Q: The target is a DUF732 domain-containing protein from Streptomyces, possibly just one domain of it: PKPSAAAPVKPATGNGIPSPDAGQQATLVRALRAVEPALVTKEDRAVSRARDVCTDIKGGKDAATVQRNARSRFEGGTVPSLTDDQAANIVTAVRSSFCG

The starting binder is a nanobody: QVQLVESGGGSVQAGGSLRLSCAASGNTSSVFTYGWFRQAPGKEREGVAALGDVLDLTYYADSVKGRFTVSLDNAKNTVYLQMNSLKPEDTALYYCAASRNLLAVSSNPERLFEYWGQGTQVTVSA

Where do they meet?

A: On a helical surface of the target. With each chain numbered sequentially, not by an antibody scheme, binder Phe32 in CDR1 rests on target Ala34. In CDR2, Val54 lies against target Ala31 and Ala34 and makes a backbone hydrogen bond to target Arg30. Binder Leu55 meets target Ser96, and binder Asp56 forms a salt bridge with target Arg30.

In CDR3, Arg100 pairs with target Asp85, Leu102 covers target Asn89 and Thr92, and both make backbone hydrogen bonds to that asparagine. Binder Glu114 sits near the like charge of target Asp85. These structures and every outcome are computed predictions, not laboratory measurements.

Q: I only have budget for mutants that improve binding. Does Phe32 to Leu with Leu102 to Glu qualify?

A: It doesn't; predicted binding goes down. The mutant has no reliable pose. It gives up the ring on target Ala34 and puts a charge where leucine covers target Asn89 and Thr92, and either could be responsible.

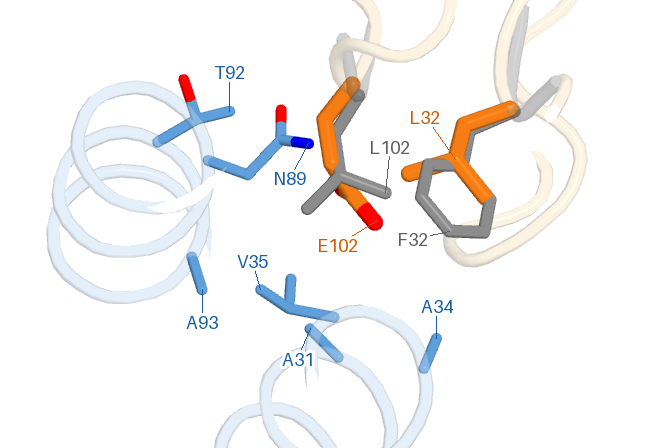
Phe32 to Leu and Leu102 to Glu on the earlier pose, with old side chains gray, new ones orange and target residues, including Ala34, Asn89 and Thr92, blue. These views use one predicted model apiece and draw its polar contacts as dashes; some don't hold up in repeat predictions, and the text doesn't count them.

Q: Would you keep or drop Val54 to Asp with Asp56 to Gln?

A: Drop it; modelled binding suffers, and the binder's placement becomes uncertain. Moving the acid removes target Arg30's salt bridge partner and brings charge to target Ala31 and Ala34, whose methyl groups probably prefer valine. The two effects can't be separated.

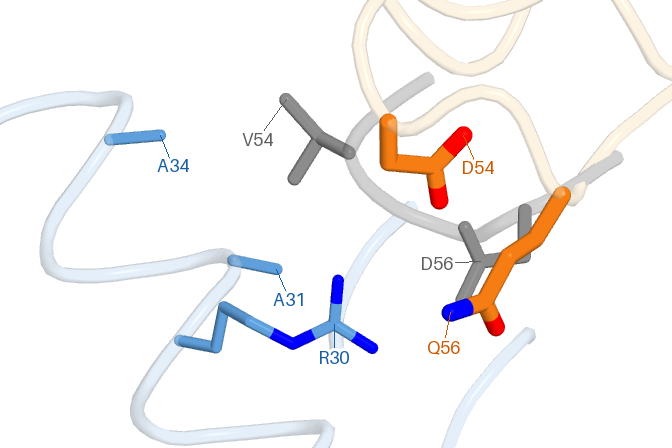
Val54 to Asp and Asp56 to Gln on the earlier pose, with target Arg30, Ala31 and Ala34.

Q: True or false: Leu55 to Glu with Leu102 to Met would outperform the working design.

A: False, it is expected to underperform. The leucines lie against target Ser96, Asn89 and Thr92. With no dependable structure for the mutant, neither the new charge nor the more flexible methionine can be singled out.

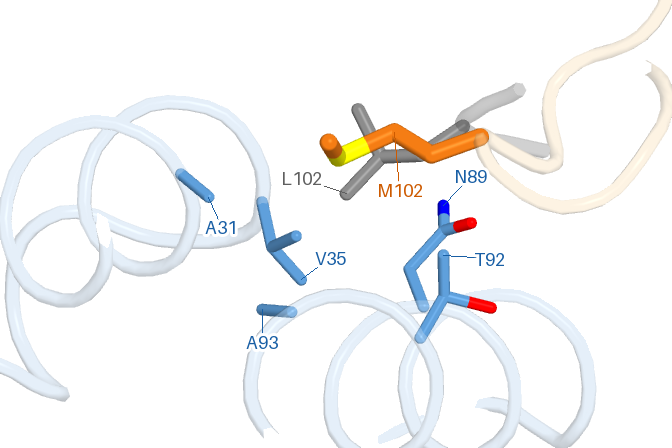
Leu102 to Met on the earlier pose, near target Asn89 and Thr92.

Q: Gain, loss or no change from Leu55 to Ser?

A: A predicted loss, with no clear docking. Serine is small and polar, so it may lack the nonpolar surface that leucine lays against target Ser96.

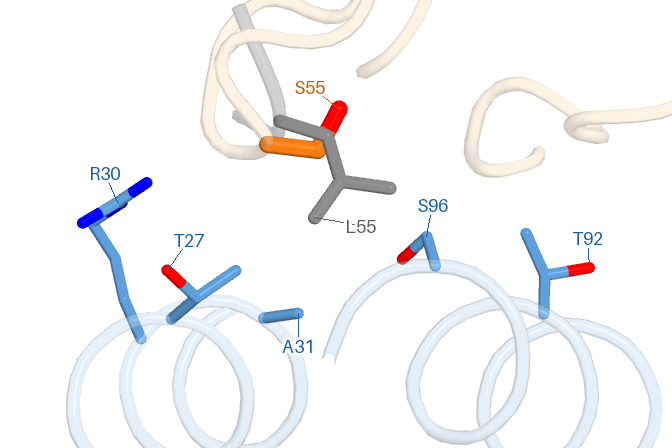
Leu55 to Ser, with target Thr27, Ala31 and Ser96.

Q: Does Leu55 to Asp with Arg100 to Tyr earn a place in my budget?

A: It doesn't; computed binding falls, and the new contacts can't be read reliably. The mutant gives up both the leucine on target Ser96 and the positive charge facing target Asp85, so either may matter.

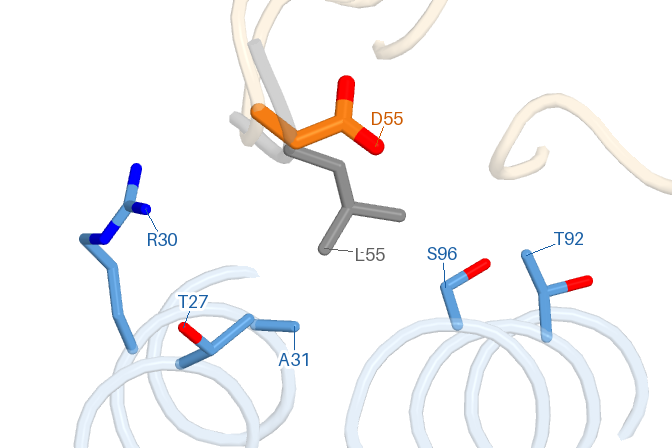
Leu55 to Asp on the earlier pose, near target Arg30 and Ser96.

Q: Keep or drop Asp56 to Asn?

A: Drop it; predicted binding weakens, and no convincing pose emerges. Asparagine has nearly the shape of aspartate but cannot form its salt bridge with target Arg30, which suggests that the charge itself counts.

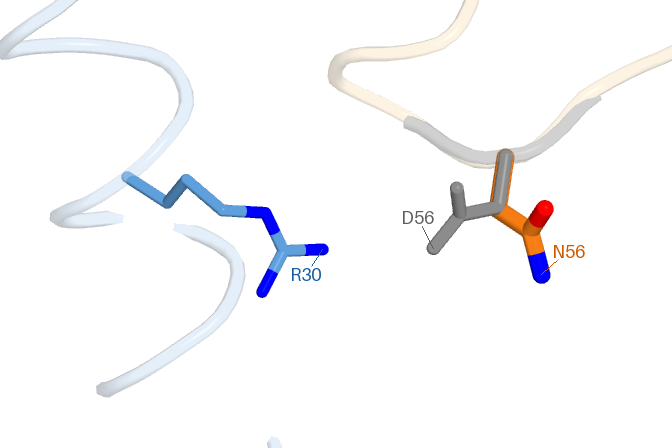
Asp56 to Asn, beside target Arg30.

Q: True or false: Val54 to Tyr would beat the working design.

A: False, it is predicted to fall behind. Valine fits against target Ala31 and Ala34, with a backbone hydrogen bond to target Arg30. Tyrosine may be too bulky for that close approach, though its placement is unresolved.

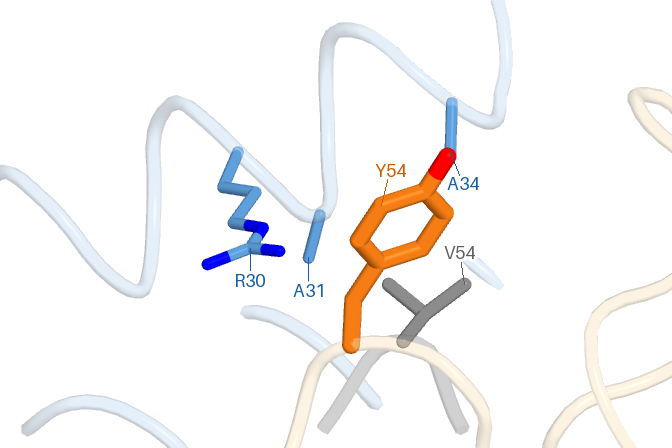
Val54 to Tyr, with target Arg30, Ala31 and Ala34.

Q: Gain, loss or no change from Leu103 to Ile?

A: A modelled loss. Leucine only grazes target Thr92, and the mutant has no trustworthy pose, so the contacts don't explain it.

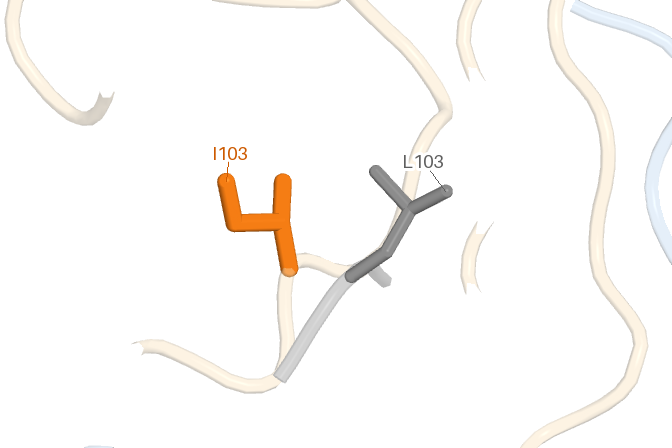
Leu103 to Ile, with no target residue close enough to draw.

Q: Is Arg100 to Gln worth paying for?

A: It isn't; expected binding goes down, and the complex is poorly defined. Glutamine can make hydrogen bonds, but it is shorter and neutral, so it probably can't stand in for the salt bridge to target Asp85.

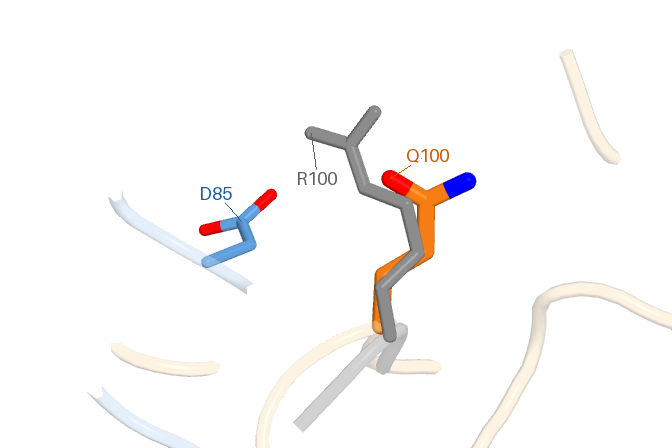
Arg100 to Gln on the earlier pose, beside target Asp85.

Q: Would you keep Leu55 to Ala or drop it?

A: Drop it; computed binding suffers, with no settled pose. Alanine stays nonpolar but is much shorter, suggesting that leucine's reach toward target Ser96 matters.

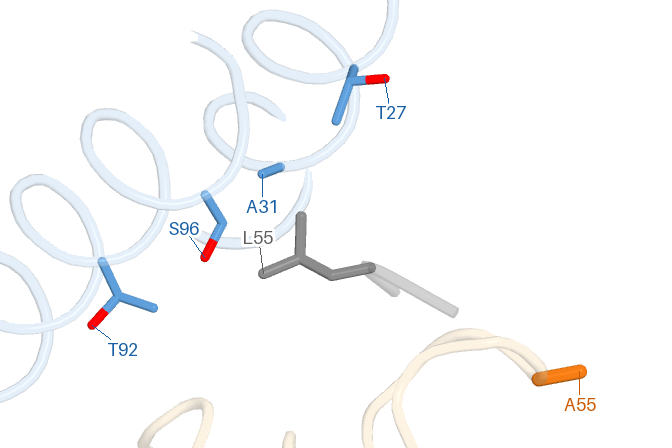
Leu55 to Ala on the earlier pose, near target Thr92 and Ser96.

Q: True or false: Leu55 to Trp would outperform the working design.

A: False, it is modelled to underperform, and its docking is uncertain. More hydrophobic surface apparently isn't enough. The broad, rigid ring may not fit where leucine meets target Ser96.

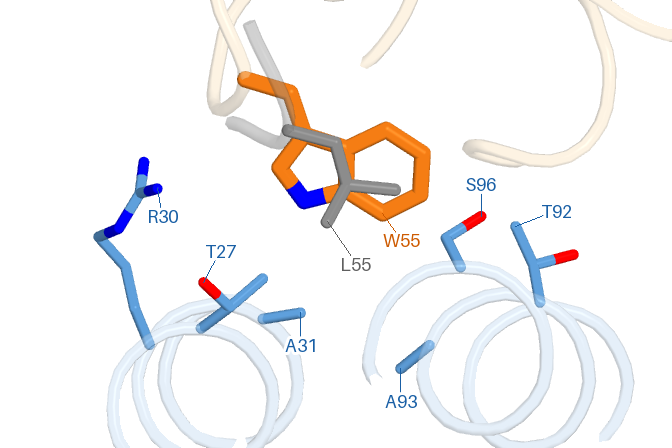
Leu55 to Trp on the earlier pose, with target Thr27, Ala93 and Ser96.

Q: Gain, loss or no change from Phe32 to Lys?

A: A predicted loss. The binder can't be placed with confidence, but a flexible, charged chain is plausibly a poor substitute for a flat ring against target Ala34.

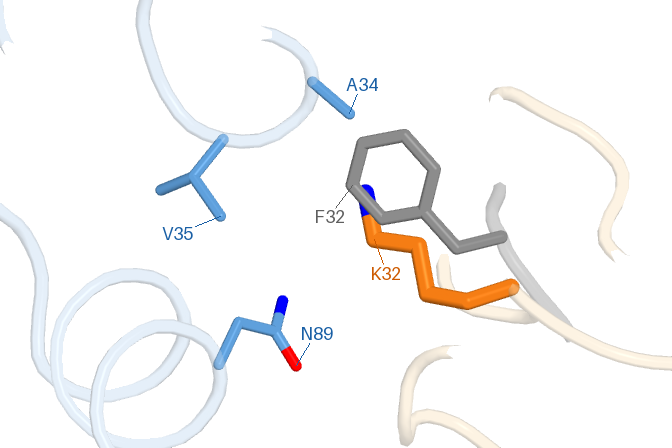
Phe32 to Lys, with target Ala34, Val35 and Asn89.

Q: Does Leu103 to Phe qualify for the budget?

A: It doesn't; modelled binding drops. Leucine's faint contact with target Thr92 offers little explanation, and the mutant's arrangement is unclear. Since isoleucine also loses, leucine might help shape the loop.

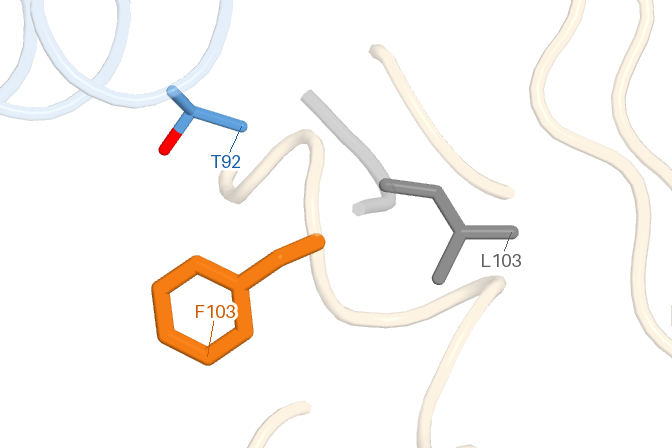
Leu103 to Phe, near target Thr92.

Q: Keep or drop Leu102 to Gln?

A: Drop it; predicted binding suffers, and no firm pose remains. Although target Asn89 and Thr92 are polar, leucine probably packs against their carbon atoms, a job less suited to an amide.

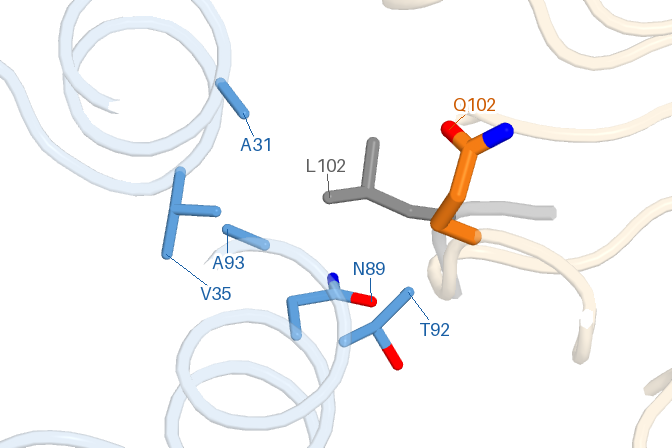
Leu102 to Gln on the earlier pose, with target Val35, Asn89 and Thr92.

Q: True or false: Leu55 to Val with Leu102 to Phe would beat the working design.

A: False, it is expected to do worse. Both stay hydrophobic, so shape may be the problem: less reach toward target Ser96, or more bulk against target Asn89 and Thr92. The structure is too uncertain to say which.

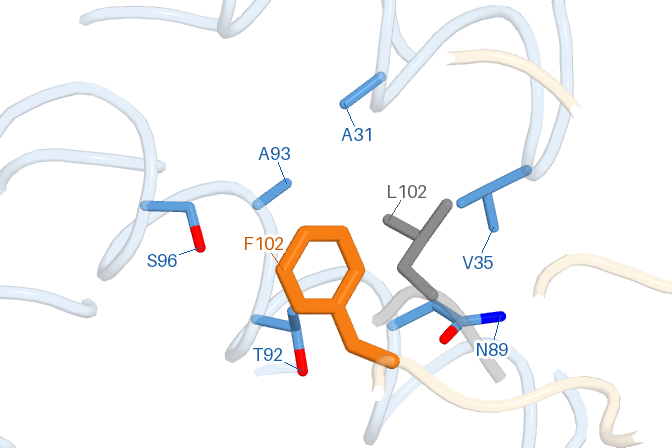
Leu102 to Phe on the earlier pose, near target Asn89, Thr92 and Ala93.

Q: Gain, loss or no change from Asn101 to Arg?

A: A large predicted gain, and this mutant becomes the working design. Asparagine only brushes target Asp85 and Asn89, whereas arginine lies against target Asp85 and Ala88 and forms a salt bridge with the aspartate. Its length seems to turn a marginal position into a real contact. Its charge may also ease the repulsion between binder Glu114 and target Asp85.

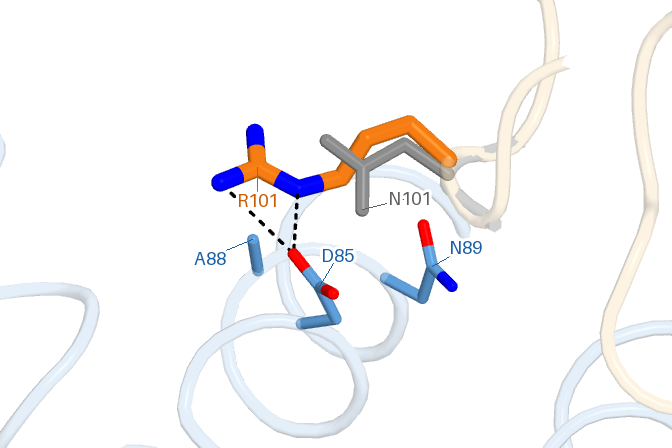
Asn101 to Arg, with target Asp85, Ala88 and Asn89.

Q: Does Ser30 to Arg with Phe32 to His deserve some of the budget?

A: It does; predicted binding goes up, and both replacements join the working design. Binder Ser30 has no consistent contact, while the new arginine lightly touches target Gln86. Histidine keeps a ring against target Ala34, as phenylalanine does. Meanwhile, binder Arg101 loses its salt bridge to target Asp85. These contacts don't readily explain the gain, and neither replacement can take the credit alone.

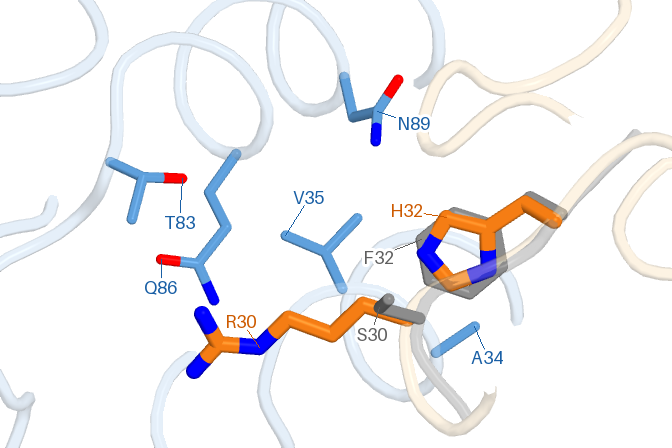
Ser30 to Arg and Phe32 to His, with target Ala34, Thr83 and Gln86.

Q: Would you keep or drop Ala104 to Thr?

A: Drop it; modelled binding suffers. Alanine skims target Thr92 and Ser96, while threonine sits more firmly on Thr92 alone. Its branched side chain might disturb the neighboring fit, but the contacts leave the cause open.

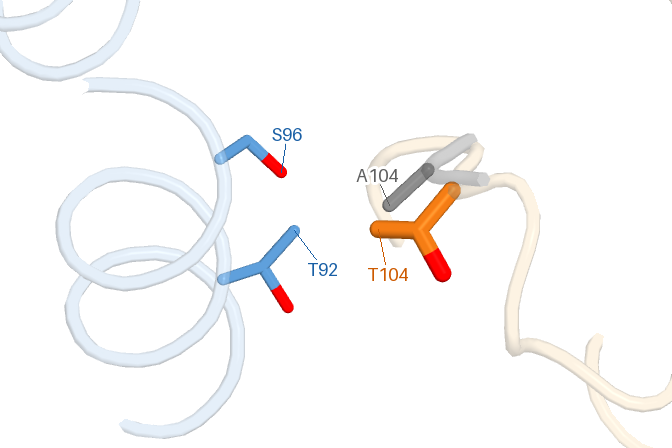
Ala104 to Thr, with target Thr92 and Ser96.

Q: True or false: binder Arg30 to His would outperform the working design.

A: False, it is predicted to underperform. Arginine's light touch on target Gln86 disappears, and histidine finds no lasting partner. Length or positive charge may therefore help here, although this compares arginine with histidine, not with the original serine.

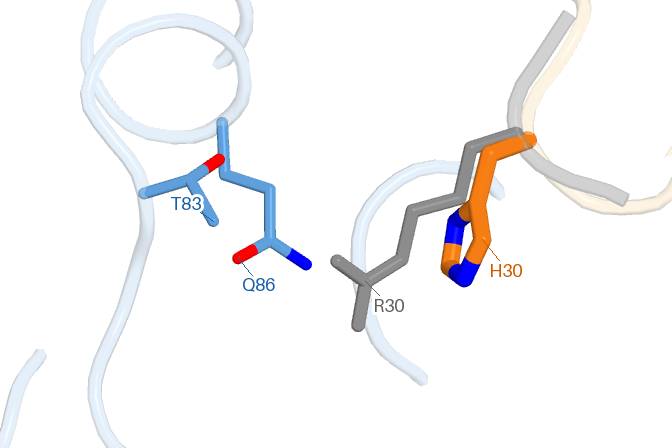
Binder Arg30 to His, with target Thr83 and Gln86.

Q: Which design comes out best overall?

A: The one carrying Ser30 to Arg, Phe32 to His and Asn101 to Arg. Its interface is confidently modelled, and it is predicted to bind far better than the start: QVQLVESGGGSVQAGGSLRLSCAASGNTSRVHTYGWFRQAPGKEREGVAALGDVLDLTYYADSVKGRFTVSLDNAKNTVYLQMNSLKPEDTALYYCAASRRLLAVSSNPERLFEYWGQGTQVTVSA

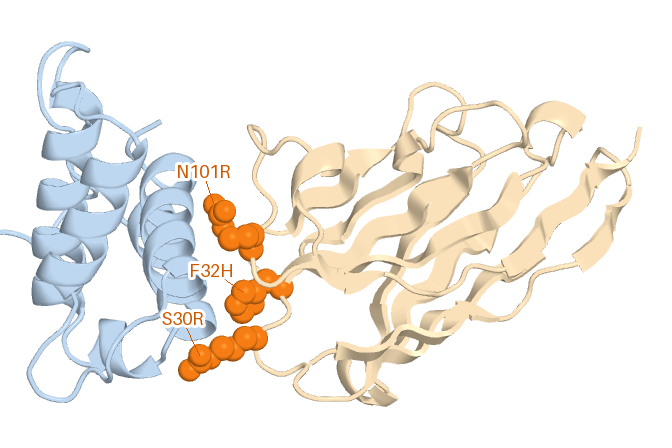
The final complex, with the target pale blue, the binder pale orange and side chains that differ from the start as orange spheres.

Q: What does this target want from a binder?

A: The predictions favor complementary charges around a closely fitted, largely nonpolar center. Target Arg30 takes a salt bridge from binder Asp56 and backbone hydrogen bonds from binder Asp53 and Val54, while target Asp85 pairs with binder Arg100. Arginine at binder position 101 gives the clearest gain. In the final design it lies on target Asp85 and Ala88 and hydrogen-bonds to target Asn89, so its value probably goes beyond a salt bridge.

In the center, they favor compact Val54 against target Ala31 and Ala34, Leu55 against target Ser96, and Leu102 against target Asn89 and Thr92. Binder position 32 appears to suit a ring on target Ala34, with histidine there and arginine at binder position 30 as the best combination tried.

They argue against neutralizing binder Asp56 or Arg100, putting lysine at position 32, enlarging Val54, or trading the binder's interface leucines for polar or differently shaped residues. Even the binder's lightly engaged Leu103 and Ala104 fare better than the replacements tried, so a faint contact does not mean a position is free to change.